# Side-chain replacements in a nanobody against a Bacillota resolvase

Target, a resolvase from Bacillota: MTTEELYELQEDGNLGYACVYKKGDNGIHTDYMFPMTAENIANFIGKNAYTADKIIMTDMCDRLICESIYGGFIMTCPNQKLCRDIIPHLAPIQQGEKEPKDFPVATREEMEALWHSEEEAVMQAEFRML

Starting nanobody, numbered sequentially rather than by an antibody scheme: EVKLVESGGGLVQPGGSLRLSCAASGSIRRFRIVGWYRQTPGKQRDLVADIFRFGFIVYGDSVKGRFTISRDNTKNTVYLQMNSLKPEDTAVYYCYGHYMFGDNYWGQGTQVTVSS

A model of the two together, with the target as the first chain:
């Protein structure tokens, strides 16, 4: 993913992190970044359904958006409307009626390249709020 | 660079308790995730507990209900309260920090031995 694509995702205002805890990796997580829409969340869950123990999805401030266990058969979302909005996208994938769609996903290396230039601004904003 | 220093390890009998501490040399608020991992010789590190910046917690299955992670941002410290300890909890326990840029930081480790 290019730097321009990452900035476009960030400017859309709903970018978040997904931390994937894979089976066989003894609970060590892998991080991804993408817009946390119901459709993207469902496709990401579906794509990782049988390789992940759990997926923790957060906003850019690391507040929980959705926890997914067992390929989304157990979901915890503080926003109940979001949880309900995910289900129509996820259920067909879980039932084998539909394949997960591809969508732009940033890797850790891509996030690091973008995020490095903004670290000071984010930390200053969080410090002032405290 | 940020340094993580563990303390509180030692020898304890089965059923006992220990509290591990991890002091950070910089602001712990910069870590997206802080946590504890453990390792026995010849095996990969296992998740013990991760705590996210605003308090969401992920525990390893084998410690859930027995261990409690917490963070104290004013003291730049992460704690692991380990109760009902079992011989299989014997391991080197590592403090872990995950920076906003994806960098992973590890402490040097502290030995926990559960034996009669």
């Amino acid at each position: 993913m290019t730097t321009e694509e990452l900035y476009e995702l960030q400017e859309d205002g709903n970018l978040g992190y997904a931390c994937v805890y894979k089976k066989g990796d003894n609970g060590i997580h892998t991080d991804y970044m993408f817009p946390m829409t119901a459709e993207n969340i469902a496709n990401f869950i579906g794509k990782n359904a049988y390789t992940a123990d759990k997926i923790i999805m957060t906003d850019m401030c690391d507040r929980l958006i959705c926890e997914s266990i067992y390929g989304g058969f157990i979901m915890t979302c503080p926003n109940q409307k979001l949880c309900r909005d995910i289900i129509p996208h996820l259920a067909p994938i879980q039932q084998g009626e539909k394949e997960p769609k591809d969508f732009p996903v940033a890797t850790r290396e891509e996030m690091e390249a973008l995020w490095h230039s903004e670290e000071e601004a984010v930390m200053q904003a969080e410090f002032r709020m405290l | 660079e940020v340094k993580l220093v563990e303390s509180g390890g030692g020898l304890v009998q089965p059923g006992g308790s220990l509290r591990l501490s991890c002091a950070a040399s910089g602001s712990i608020r910069r870590f997206r995730i802080v946590g504890w991992y453990r390792q026995t010789p010849g095996k990969q590190r296992d998740l013990v507990a991760d705590i996210f910046r605003f308090g969401f917690i992920v525990y390893g299955d084998s410690v859930k209900g027995r261990f409690t992670i917490s963070r104290d941002n004013t003291k730049n410290t992460v704690y692991l309260q380990m109760n009902s300890l079992k011989p299989e909890d014997t391991a080197v326990y590592y403090c872990y920090g995950h920076y906003m840029f994806g960098d992973n930081y590890w402490g040097q480790g502290t030995q926990v031995t559960v034996s009669s």

All structures and outcomes here came from prediction, not measurement, and real binding may differ.

## Mutant 1: F56Y, M100R, F101P

In the nanobody's CDR2, Phe56 lay against the target's Ile56, Leu64 and Glu67. In CDR3, Met100 and Phe101 both leaned on the target's Trp115. With these replacements, predicted binding went up, and the mutant became the parent.

Tyr56 hydrogen-bonded to Glu67. Arg100 kept the Trp115 contact, hydrogen-bonded to the target's His116 and formed a salt bridge with its Glu119. Pro101 settled against target residues Tyr17, Asp31 and Met111. Polar partners for the glutamates and a compact ring at 101 may all have helped.

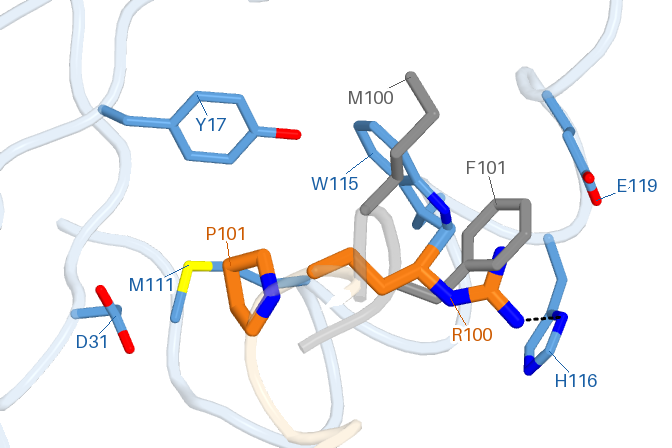
F101P and M100R near the target's Tyr17, Asp31, Met111, Trp115, His116 and Glu119, with old side chains gray, new ones orange and target residues blue. The close-ups each come from a single predicted structure, whose polar contacts are dashed; the text counts only contacts that most of the models share.

## Mutant 2: I57L, D103L

Neither Ile57 in CDR2 nor Asp103 in CDR3 had a steady hold on the target. The mutant was expected to come out about level with the parent, which stayed. Neither leucine found a partner, which probably explains the indifference.

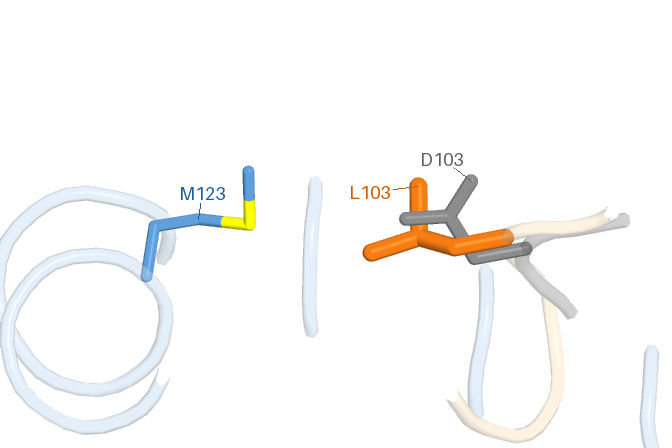
D103L, shown with the target's Met123.

## Mutant 3: D50W, R100Q

Asp50 in CDR2 touched and hydrogen-bonded to the target's Tyr21, while Arg100 engaged its Trp115, His116 and Glu119. The prediction was a far worse binder, with no reliable docking. Tryptophan may have been too bulky beside Tyr21, and glutamine lacked the charge to pair with Glu119.

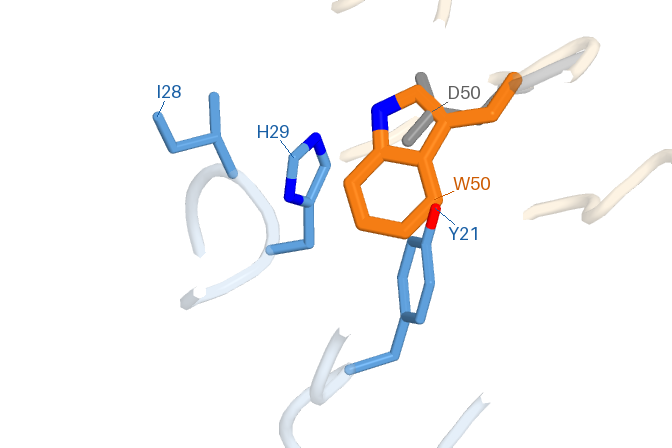
D50W laid onto the parent's pose, near the target's Tyr21, Ile28 and His29.

## Mutant 4: F54G, V58L

In CDR2, Phe54 rested on the target's Thr58 and Leu64, and Val58 on its Tyr21 and Lys54. Modelled binding rose, and both replacements were carried forward.

Gly54 made a backbone-to-backbone hydrogen bond with the target's Asp62, and Leu58 kept valine's partners. The nanobody's Arg32 also gained a salt bridge to the target's Asp31. Glycine's flexibility may have let the loop fit more closely, though the longer leucine could have contributed.

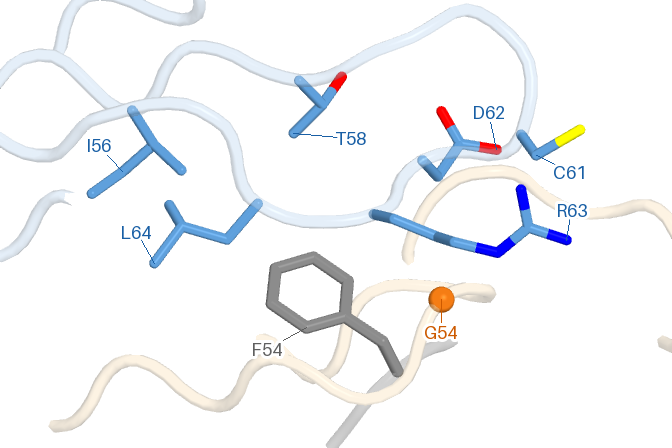
F54G beside the target's Thr58, Asp62, Arg63 and Leu64.

## Mutant 5: R29S, V34M, N104D

Arg29 and Val34 in CDR1 and Asn104 in CDR3 all lacked stable contact with the target. The mutant was predicted to finish ahead of the parent and took its place.

The new residues made no steady contacts either. Elsewhere, Arg100 recovered its Glu119 salt bridge and Pro101 reached Trp115, while the nanobody's Tyr96 and Tyr99 lost hydrogen bonds to the target. The benefit was presumably indirect, and the contacts did not clearly account for it.

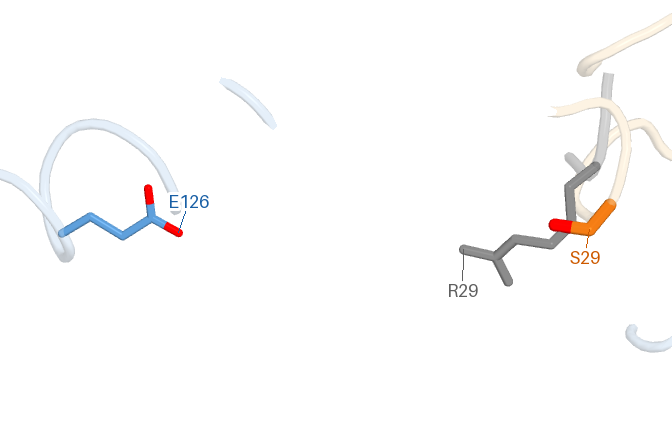
R29S, shown with the target's Glu126.

## Mutant 6: D50L, G102Y

Asp50 hydrogen-bonded to the target's Tyr21, and Gly102 in CDR3 only grazed its Arg108 and Glu112. The model marked this a worse binder, so the parent stood.

Leu50 touched Tyr21 but could not hydrogen-bond to it, and Tyr102 lay against Arg108. The nanobody's Ile33, Tyr37 and Pro101 lost contact with the target's His29, Ile28 and Tyr17, respectively. The new packing apparently did not repay these losses.

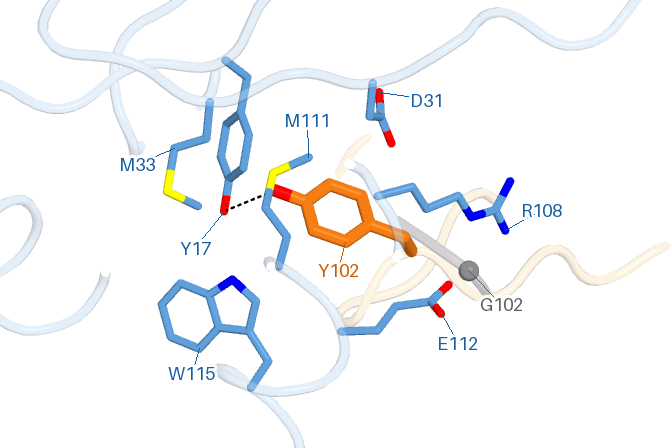
G102Y near the target's Arg108, Met111, Glu112 and Trp115.

## Mutant 7: R32F, G55T

Arg32 in CDR1 lay against the target's Tyr17 and formed salt bridges with its Asp31 and Asp62. Gly55 in CDR2 merely brushed Asp62. Computed binding fell sharply, and the model could not place the nanobody with confidence. An uncharged ring between two carboxylates was a likely cause, although threonine may also have strained CDR2.

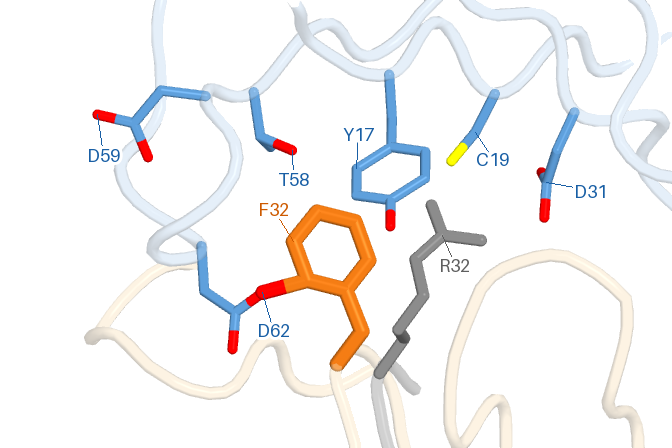
R32F among the target's Tyr17, Asp31 and Asp62.

## Mutant 8: D50T, R53Q, Y56G

All three positions were in CDR2. Asp50 bonded to the target's Tyr21, Arg53 to its Asp62 and Met60 backbone, and Tyr56 to Glu67 while covering Ile56 and Leu64. The mutant was expected to fall far behind the parent, and no dependable complex emerged. Losing a salt bridge and an aromatic ring together probably removed too much of the loop's grip.

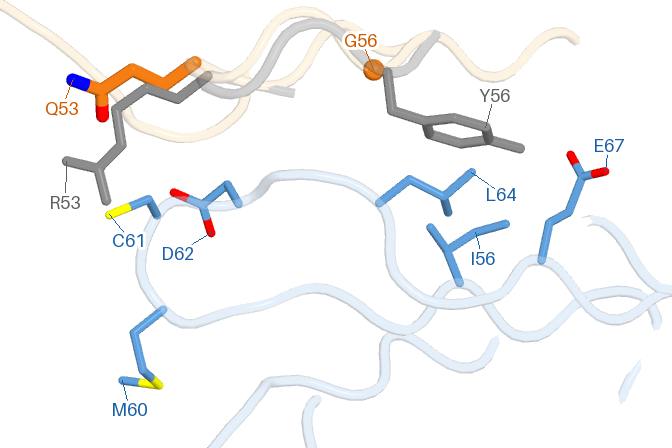
R53Q and Y56G laid onto the parent's pose, near the target's Ile56, Met60, Asp62, Leu64 and Glu67.

## Mutant 9: I33L, F52L, L58E

Ile33 in CDR1 touched the target's His29. In CDR2, Phe52 covered its Cys19, Ile56 and Thr58, and Leu58 met its Tyr21 and Lys54. This was probably a much poorer binder, by the prediction, and its position was uncertain. Leucine may have underfilled the space left by Phe52, and glutamate, even near a lysine, may have suited the Tyr21 ring poorly.

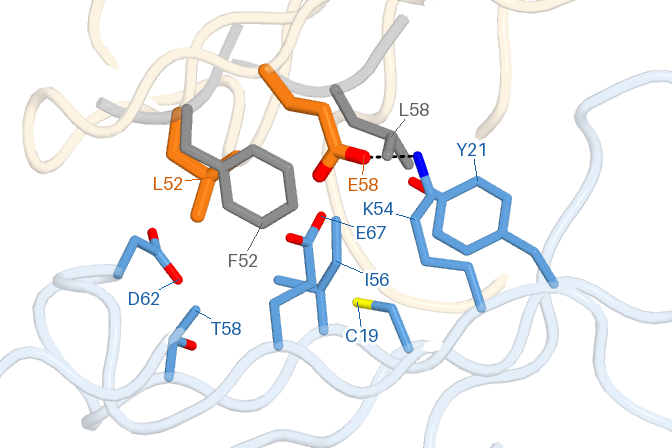
F52L and L58E near the target's Cys19, Tyr21, Lys54, Ile56 and Thr58.

## Mutant 10: D50Y, Y59L, G102Q

Asp50 held its hydrogen bond to Tyr21, Tyr59 in CDR2 had no steady partner, and Gly102 skimmed Arg108 and Glu112. With these replacements, predicted binding dropped steeply.

Gln102 touched both target residues and hydrogen-bonded to Glu112. However, Tyr50 only brushed the target's Gly27, Leu59 hardly reached Lys54, and nanobody contacts with Ile28 and His29 were lost. A large ring at 50 may have displaced that target loop.

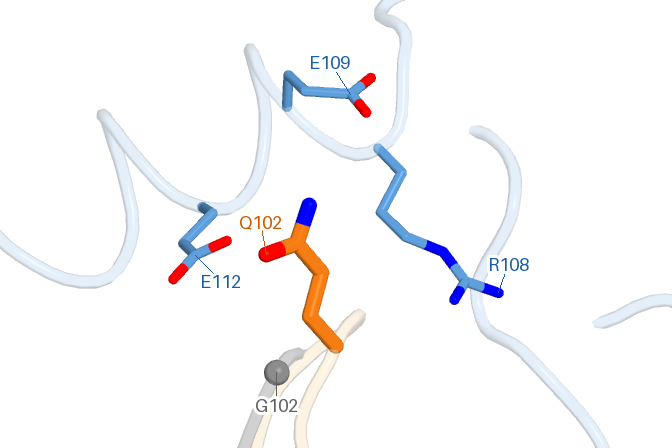
G102Q beside the target's Arg108, Glu109 and Glu112.

## Mutant 11: R32K, Y59F, G102A

Arg32 bridged the target's Asp31 and Asp62, whereas Tyr59 and Gly102 made little or no contact. The mutant was computed to trail the parent by a wide margin.

Lys32 kept Tyr17 and Asp62 and hydrogen-bonded to the target's Thr58, but lost Asp31. Ala102 engaged Arg108, Phe59 grazed Lys54, and Arg100 came off Trp115. Charge alone may not suffice at 32, since lysine's amine spans two carboxylates less readily than arginine's broad guanidinium.

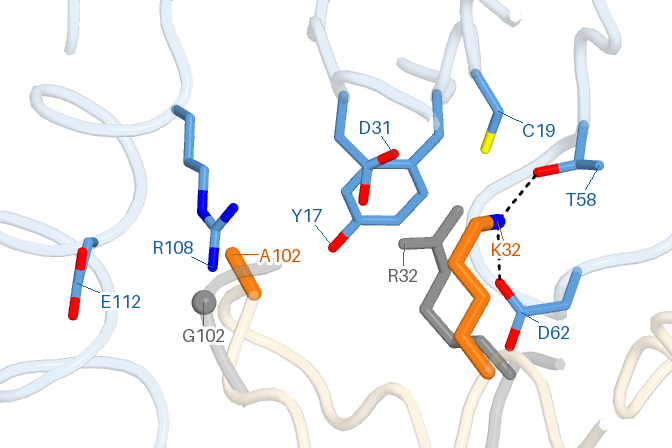
R32K and G102A with the target's Tyr17, Asp31, Thr58, Asp62, Arg108 and Glu112.

## Mutant 12: R32S, Y56F, L58Y

Arg32 paired with the target's aspartates, Tyr56 with Glu67, and Leu58 sat against Tyr21 and Lys54. The model indicated a far weaker binder without a trustworthy pose. The starting design had docked with Phe56, so the likelier causes were the short, neutral Ser32 or the bulky Tyr58.

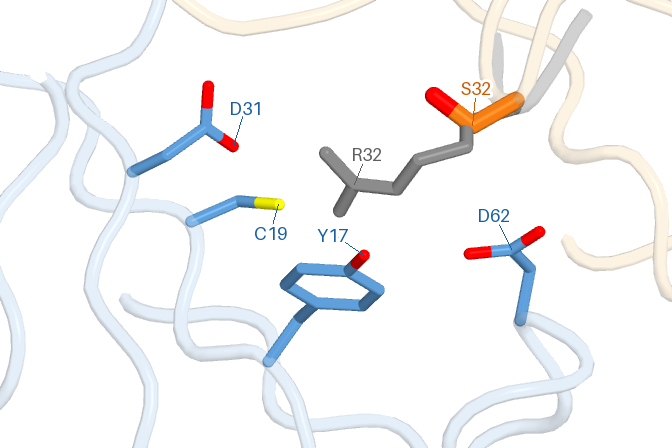
R32S laid onto the parent's pose, near the target's Tyr17, Cys19, Asp31 and Asp62.

## Mutant 13: G55D, L58P, Y59F

In CDR2, Gly55 lay at the edge of the target's Asp62, Leu58 contacted Tyr21 and Lys54, and Tyr59 had no lasting contact. Expected binding went far down, leaving the docking unresolved. Asp55 may have repelled Asp62, and proline, lacking a backbone NH, may have disrupted the nanobody's strand at 58.

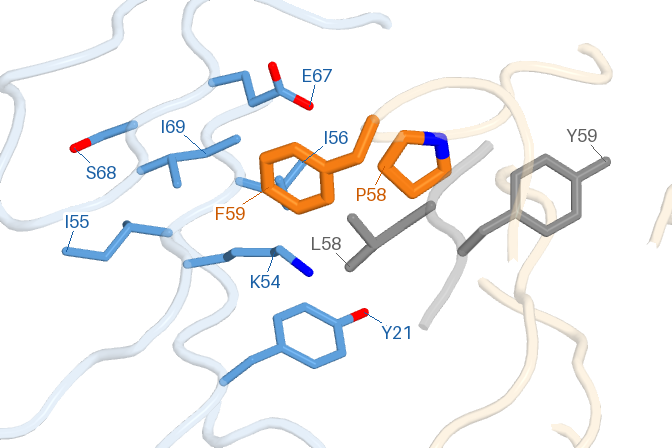
L58P and Y59F laid onto the parent's pose, near the target's Tyr21, Lys54, Ile56 and Glu67.

## Mutant 14: G54S, P101F

Gly54 bonded through its backbone to the target's Asp62, and Pro101 nestled among its Tyr17, Asp31, Arg108, Met111 and Trp115. The mutant was predicted to land well behind the parent.

Ser54 still hydrogen-bonded to the Asp62 backbone and also touched the target's Arg63. Phe101 reached only Glu112 and Trp115, and Arg100 lost its salt bridge. The larger ring probably could not occupy proline's niche, consistent with its limited contact in the starting design.

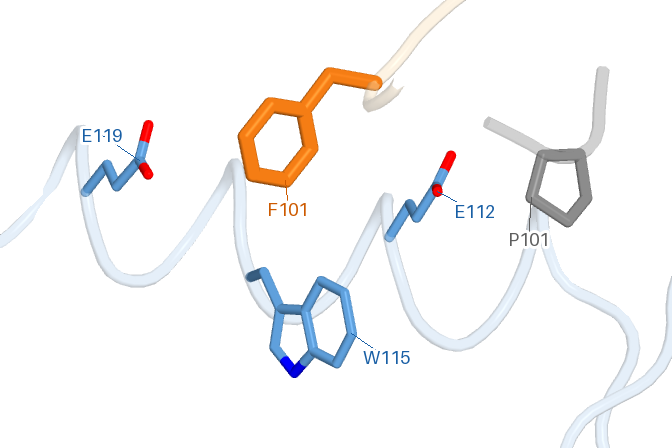
P101F beside the target's Glu112, Trp115 and Glu119.

## Mutant 15: R32I, Y56M

Arg32 lay against Tyr17 and paired with Asp31 and Asp62, while Tyr56 covered the target's Ile56 and Leu64 and bonded to Glu67. The forecast was a much worse binder, with no credible placement. Both replacements were nonpolar, which probably left these target carboxylates without partners.

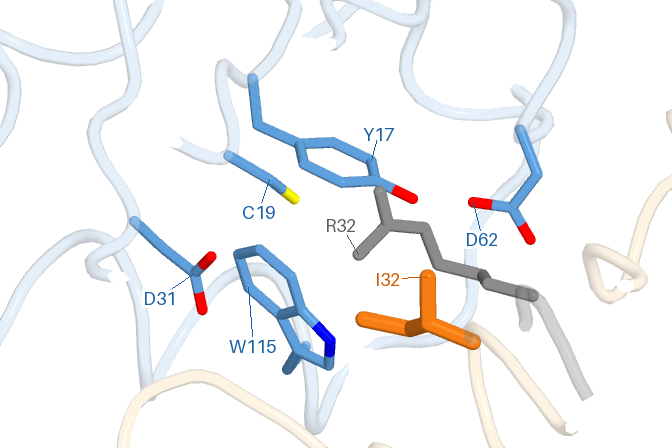
R32I near the target's Tyr17, Asp31, Asp62 and Trp115.

## Mutant 16: D50G, Y96W, G102K

Asp50 bonded to the target's Tyr21, Tyr96 in CDR3 rested on its Ile28, and Gly102 just met Arg108 and Glu112. Modelled binding declined greatly, and no pose was convincing. Glycine gave up the hydrogen bond, tryptophan may have crowded Ile28, and lysine may have been repelled by Arg108.

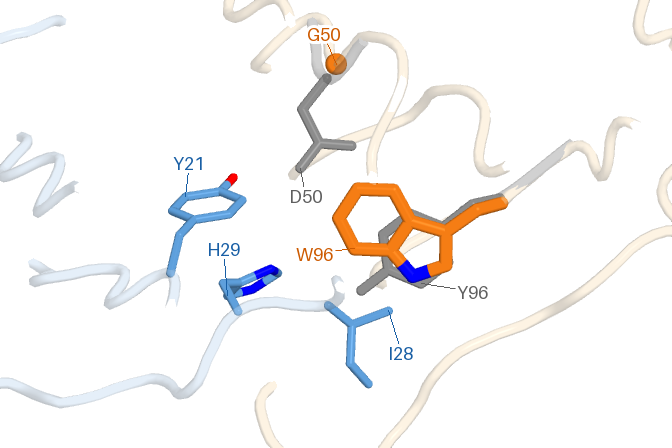
Y96W and D50G laid onto the parent's pose, near the target's Tyr21, Ile28 and His29.

## What the target wants from a binder

The best design was mutant 5, carrying R29S, V34M, F54G, F56Y, V58L, M100R, F101P and N104D. It had a confidently modelled interface and was predicted to bind far better than the starting nanobody.

Final sequence: EVKLVESGGGLVQPGGSLRLSCAASGSISRFRIMGWYRQTPGKQRDLVADIFRGGYILYGDSVKGRFTISRDNTKNTVYLQMNSLKPEDTAVYYCYGHYRPGDDYWGQGTQVTVSS

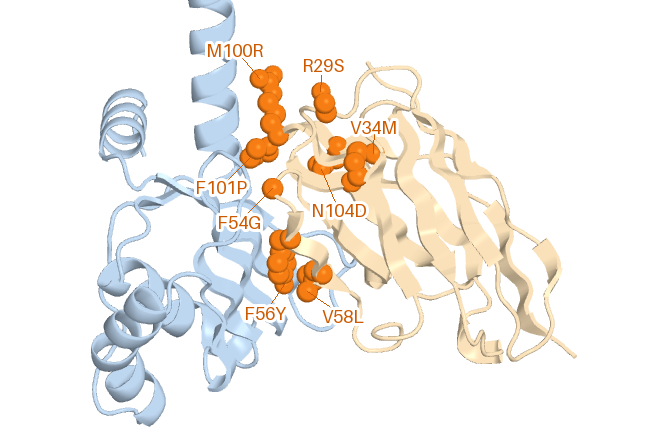
The final complex, with the target pale blue, the nanobody pale orange and side chains differing from the start as orange spheres.

The predictions favored arginines facing the target's acids: Arg32 at Asp31 and Asp62, Arg53 at Asp62, and Arg100 at Glu119. In CDR2, they favored Asp50 bonding to Tyr21, aromatic Phe52 and Tyr56 over the target's Ile56, glycine at 54 and 55, and a medium aliphatic residue at 58. Compact Pro101 suited the niche by the target's Tyr17, Met111 and Trp115, while the nanobody's Ile33, Tyr37, Tyr96 and His98 held the target's Ile28–His29 loop.

The predictions argued against replacing Arg32, even with lysine, replacing Asp50, putting a large ring at 101, or growing a side chain at 102, where new contacts never came with a net gain. Because replacements always came in groups, these preferences remain inferences, best supported at 32 and 50, where varied substitutions all accompanied worse predicted binding.